User: The target is an ANTAR domain-containing protein from Streptomyces.

Target sequence: MSPADREEHLIAALLELADPAGGREAAGPVERLAAYCRRLPGVQAGGVLLADGRKPRVVAAGRDDAAEGLERVQVELDEGPCRDACRTGVGLTDVPLCHPDARARWPHFTARALEKGYSAATALPVRYRDRRLGAVNLFHQHGALTRREVAVGQALADAVGIGLAYRQDLHGLRDRTGQLQTALISRVLIEQAKGVLAERLGRTPDEAFVLMRRYARAHQTKLTEVARRIITGPAESGPFARAGRG

Starting nanobody, numbered sequentially along the chain: QVQLVETGGGLVQAGGSLRLSCAASGRTSSPSAMAWFRQAPGTEREFVALILRDGSTNYADSVKGRFVISRDNDKNMAYLQMNSLKSEDTAIYYCGADFFRLTELSSREEAYSYWGQGTQVTVSS

Expert: Every structure and change in binding described here is predicted, not measured.

User: The binder's Arg108, in CDR3, hydrogen-bonds to the backbone of target Thr88 and lies near target Arg132. True or false: R108T would boost predicted affinity.

Expert: False; predicted affinity goes down. The variant cannot be placed reliably, but losing the hydrogen bond may outweigh any relief from charge repulsion.

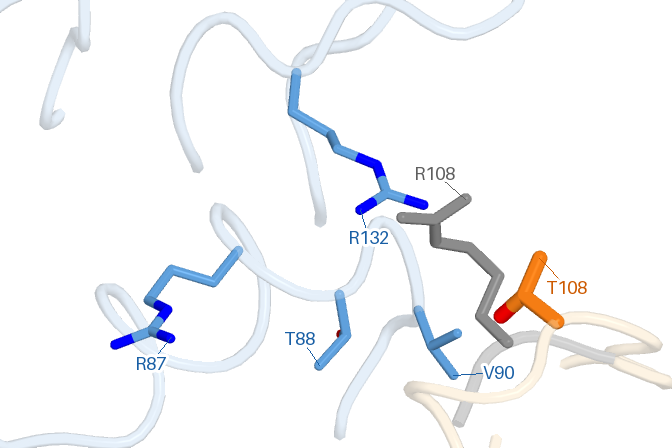
R108T near target Thr88 and Arg132, with the old side chain gray, the new one orange and target residues blue. Only one of the repeated predictions is pictured each time, with dashes for its possible hydrogen bonds; a bond that most other predictions lack is treated as absent in the text.

User: Binder Arg101 rests on target Thr93, shares a backbone hydrogen bond with it, and forms a salt bridge with target Asp94. Is R101E stronger or weaker than the starting design?

Expert: Neither; it is predicted to be about on par. Glu101 keeps only the backbone bond, while binder Thr103 now meets target Thr93. The salt bridge seems dispensable.

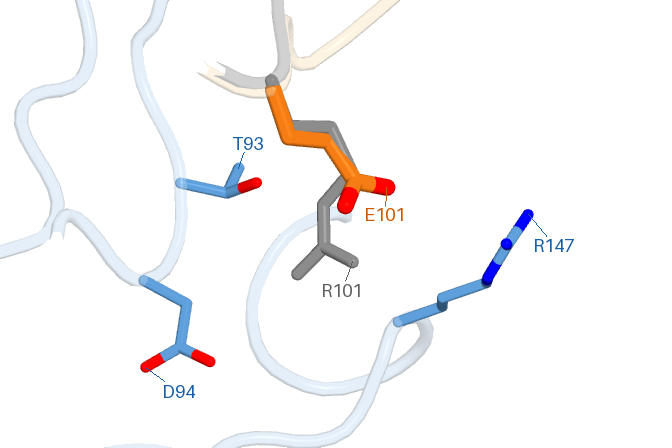
R101E beside target Thr93 and Asp94.

User: Binder Leu102 lies against target Val90. What is the impact of L102T?

Expert: Computed binding strength decreases. No dependable structure emerges, though the smaller, more polar threonine may cover the nonpolar valine less well.

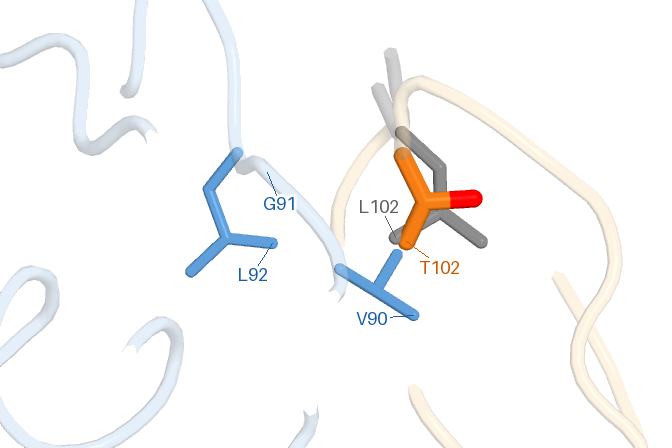
L102T beside target Val90, Gly91 and Leu92.

User: Binder Ser113 hydrogen-bonds to target Arg105. In what direction, if any, would S113Y move binding?

Expert: Upward, in the prediction. Tyr113 lies against Arg105, although binder Ser106 leaves target Val90. A broad ring probably offers the arginine more than serine's hydrogen bond does. This variant becomes the current lead.

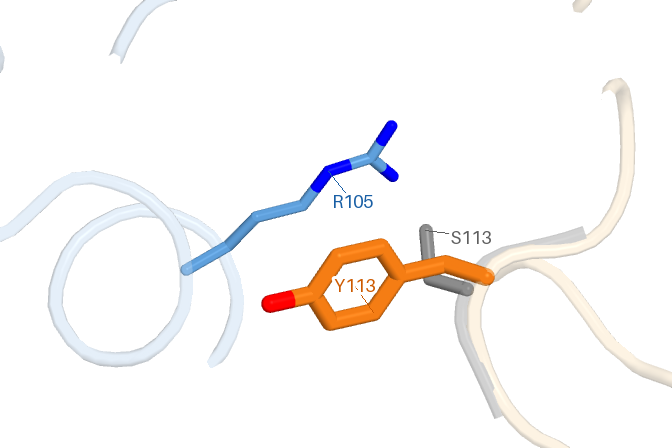
S113Y beside target Arg105.

User: Binder Tyr114 grazes target Asp101. Should Y114R go into affinity maturation?

Expert: No; it is expected to undermine binding. Despite its complementary charge, Arg114 finds no lasting contact, and binder Phe100 loses touch with target Arg105. The tyrosine may help support the loop.

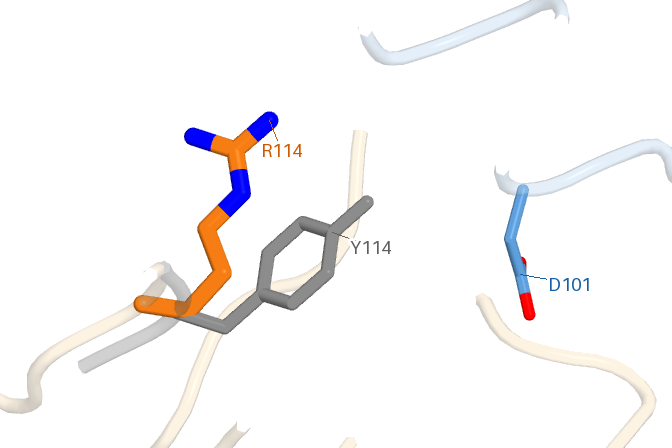
Y114R near target Asp101.

User: Binder Thr103 sits against target Gly91, hydrogen-bonding to its backbone through both main chain and side chain. True or false: T103Y would boost affinity.

Expert: False; modelled affinity falls. Tyr103 meets target Arg147 instead. Binder Arg101 loses its backbone bond to target Thr93, and it and binder Glu104 replace Leu102 on target Val90. The bulky ring seems to push the loop out of alignment.

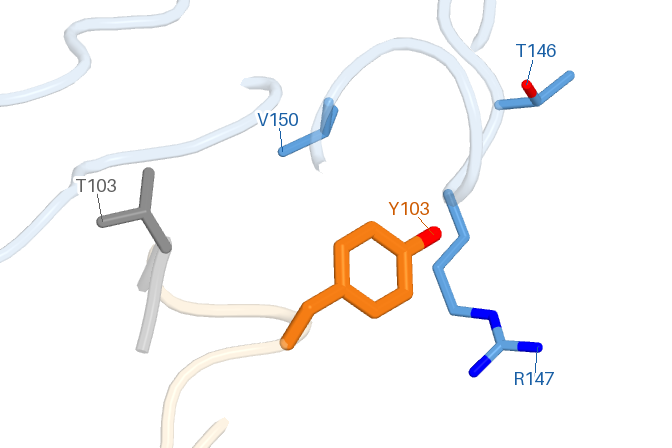
T103Y near target Arg147 and Val150, with the old binder laid onto the new pose.

User: Binder Phe100 nestles among target Val95, Pro96, Asp101, Ala102, Arg105 and Trp106. Is F100Y stronger or weaker than the current lead?

Expert: Weaker, by prediction. Tyr100 adds a hydrogen bond to the backbone of target Ala102, but both it and binder Phe99 lose contact with target Asp101. The new bond may not repay the cost of fitting a hydroxyl into this partly nonpolar pocket.

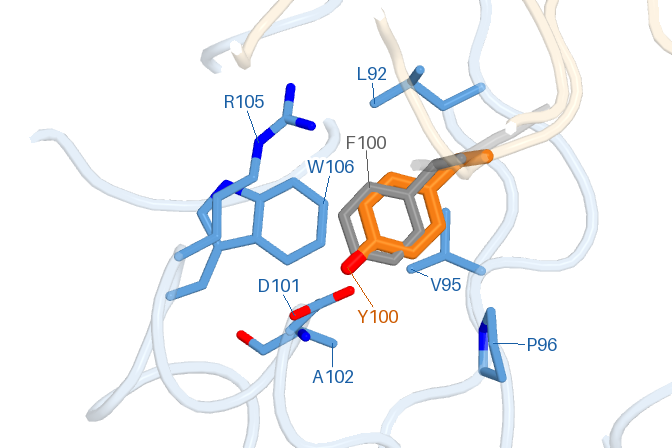
F100Y among target Val95, Asp101, Ala102, Arg105 and Trp106.

User: Back at binder Leu102, which touches target Val90, how does L102D affect binding strength?

Expert: Predicted strength decreases. Asp102 has no stable partner, and the backbone bonds from binder Arg101 and Thr103 to target Thr93 and Gly91 both disappear, despite some new contacts nearby. A charge beside this nonpolar patch probably unsettles the pairing.

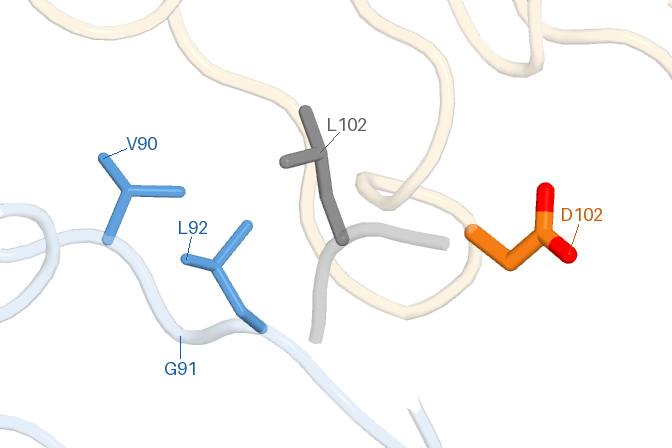
L102D near target Val90, Gly91 and Leu92.

User: In CDR1, binder Arg27 leans on target Asp101 and forms a salt bridge with it. Which way would R27K move binding?

Expert: Neither way; computed binding stays put. Lys27 only brushes Asp101, which suggests that this salt bridge adds little.

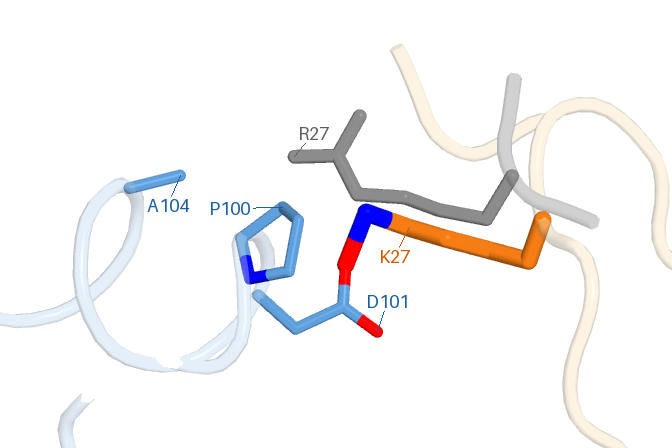
R27K near target Pro100 and Asp101.

User: In the current lead, binder Arg101 has its packing and backbone bond with target Thr93. Is R101G worth including in affinity maturation?

Expert: No; it is predicted to undermine binding severely. The bound arrangement is uncertain, but glycine removes the side chain and may leave the backbone too flexible to pair well.

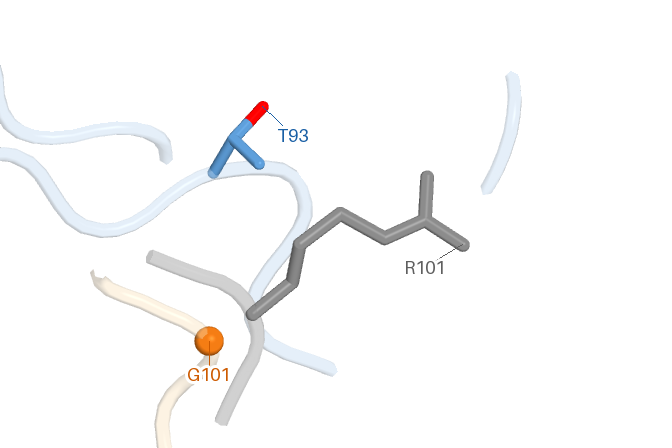
R101G beside target Thr93, with the variant laid onto the earlier design's pose.

User: True or false: R101K, replacing that same arginine on target Thr93, would raise affinity.

Expert: False; expected affinity stays level. Lys101 retains both the backbone bond and the packing, though it approaches the like-charged target Arg147. Another long, flexible side chain apparently serves as well.

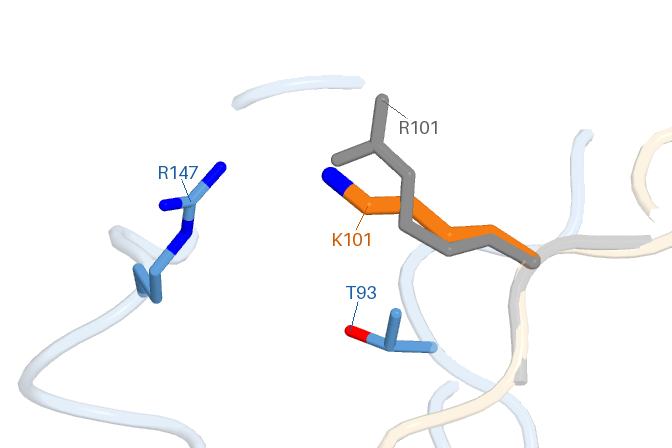
R101K beside target Thr93 and Arg147.

User: And with a ring replacing the arginine against target Thr93, is R101Y stronger or weaker than the current lead?

Expert: Weaker, as modelled. Tyr101 keeps the backbone bond but loses the packing. Glutamate does likewise without penalty, so that loss alone does not explain the result. A rigid ring may fit less easily than a flexible chain.

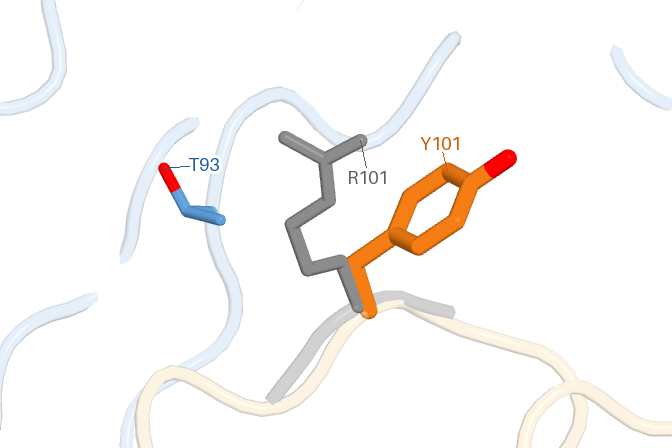
R101Y beside target Thr93.

User: Binder Phe100 occupies the pocket around target Val95, Arg105 and Trp106. What impact does F100L have?

Expert: Predicted binding strength increases. Leu100 keeps target Val95, Asp101, Arg105 and Trp106, trading Pro96 and Ala102 for His99. Binder Thr103 also gains target Leu92 and Thr93, and binder Arg27 gains target Pro100. A smaller hydrophobic side chain may let the loops settle closer. The replacement joins S113Y in the current lead.

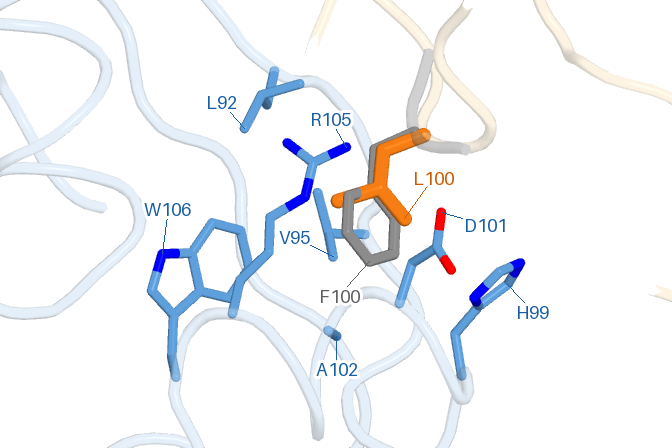
F100L among target Val95, His99, Asp101, Arg105 and Trp106.

User: Binder Ala111 contacts target Val90. In what direction would A111V move binding?

Expert: None; it stays put in the prediction, so alanine remains. Val111 reaches target Thr88 as well as Val90, but binder Thr103 loses target Leu92 and Val150. The gain and losses may cancel.

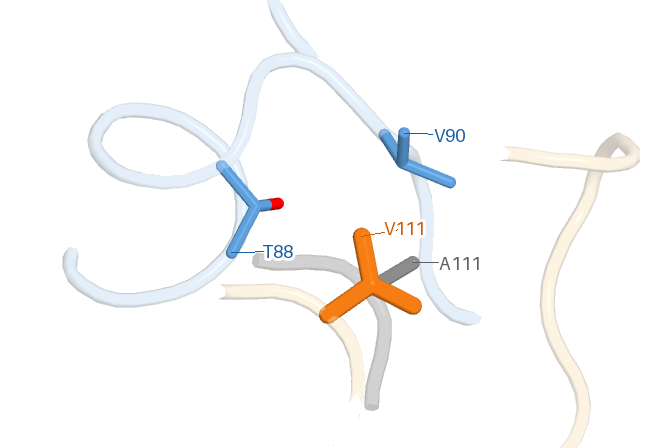
A111V beside target Thr88 and Val90.

User: Binder Asp98 forms a salt bridge with target Arg105. Should D98E be adopted in this round?

Expert: Yes; it is predicted to boost binding, and it enters the current lead. Glu98 keeps the bridge while coming near the negative target Asp101. Its extra length may improve the bridge's geometry enough to outweigh that repulsion.

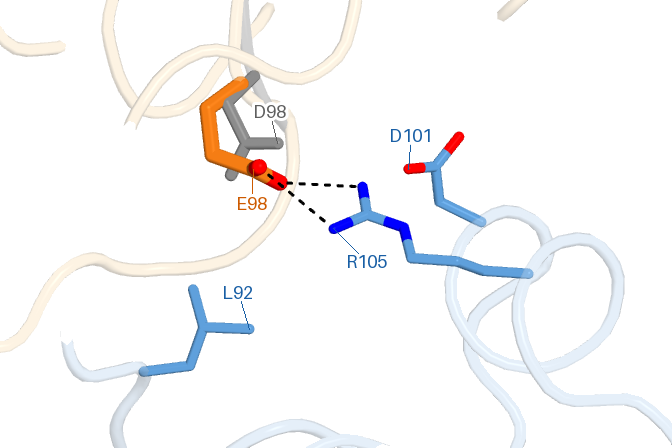
D98E near target Asp101 and Arg105.

User: Binder Glu104 makes a salt bridge with target Arg127. True or false: E104Q would improve affinity.

Expert: False; computed affinity stays level, and glutamate is retained. Neutral Gln104 only skims Arg127, and binder Arg108 slips off target Val90. This charge pair seems to contribute little.

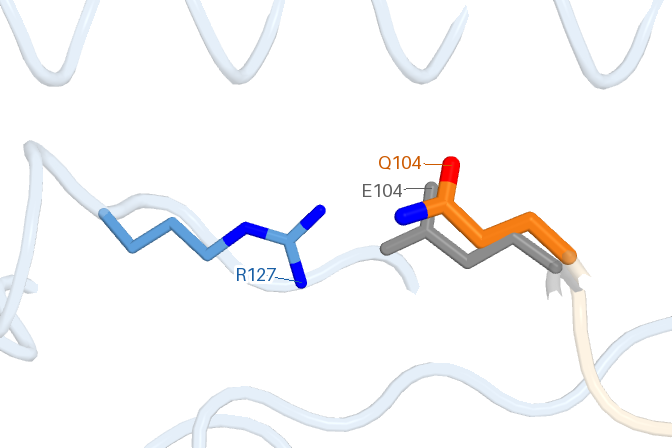
E104Q beside target Arg127.

User: Binder Leu102 now makes only glancing contact with target Val90 through Thr93. Is L102Y stronger or weaker than the current lead?

Expert: It is predicted to be weaker. Tyr102 presses on target Val90 and Leu92, and binder Thr103 gains a hydrogen bond to target Gly91. However, binder Leu100 and Thr103 lose Leu92, and binder Arg108 loses Val90. The ring probably crowds out its neighbours.

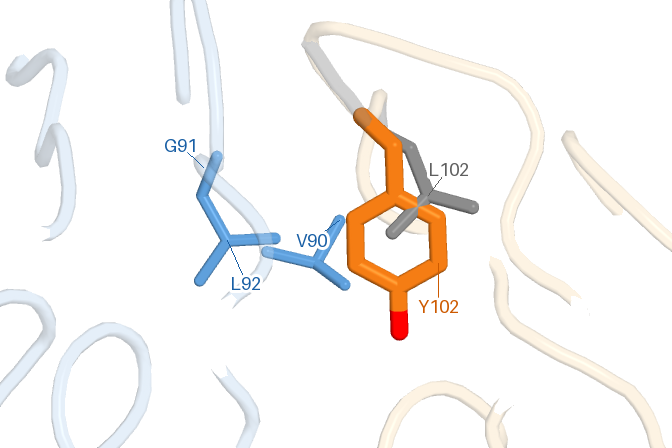
L102Y beside target Val90, Gly91 and Leu92.

User: Which design comes out best overall?

Expert: D98E+F100L+S113Y, which is predicted to bind far better than the starting nanobody, with a confidently modelled interface.

Its sequence: QVQLVETGGGLVQAGGSLRLSCAASGRTSSPSAMAWFRQAPGTEREFVALILRDGSTNYADSVKGRFVISRDNDKNMAYLQMNSLKSEDTAIYYCGAEFLRLTELSSREEAYYYWGQGTQVTVSS

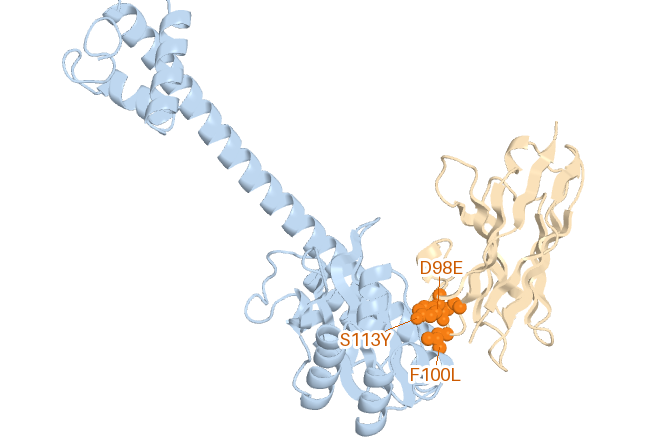
The whole final complex, with the target pale blue, the binder pale orange and the side chains of D98E+F100L+S113Y as orange spheres.

User: What does this target want from a binder?

Expert: The predictions favor a CDR3 that surrounds target Arg105, with glutamate at binder position 98 for a salt bridge, tyrosine at 113 for packing, and a compact hydrophobic leucine at 100 in the pocket by target Val95 and Trp106.

They also favor preserving the backbone bonds from binder positions 101 and 103 to target Thr93 and Gly91. That stretch does best with a long, flexible side chain of either charge at 101, leucine at 102 and threonine at 103. Binder Arg108 and Tyr114 are worth keeping, while 27, 104 and 111 tolerate conservative replacements.

The changes to avoid, by prediction, are glycine at 101 above all, tyrosine anywhere from 100 to 103, and small polar or acidic side chains at 102.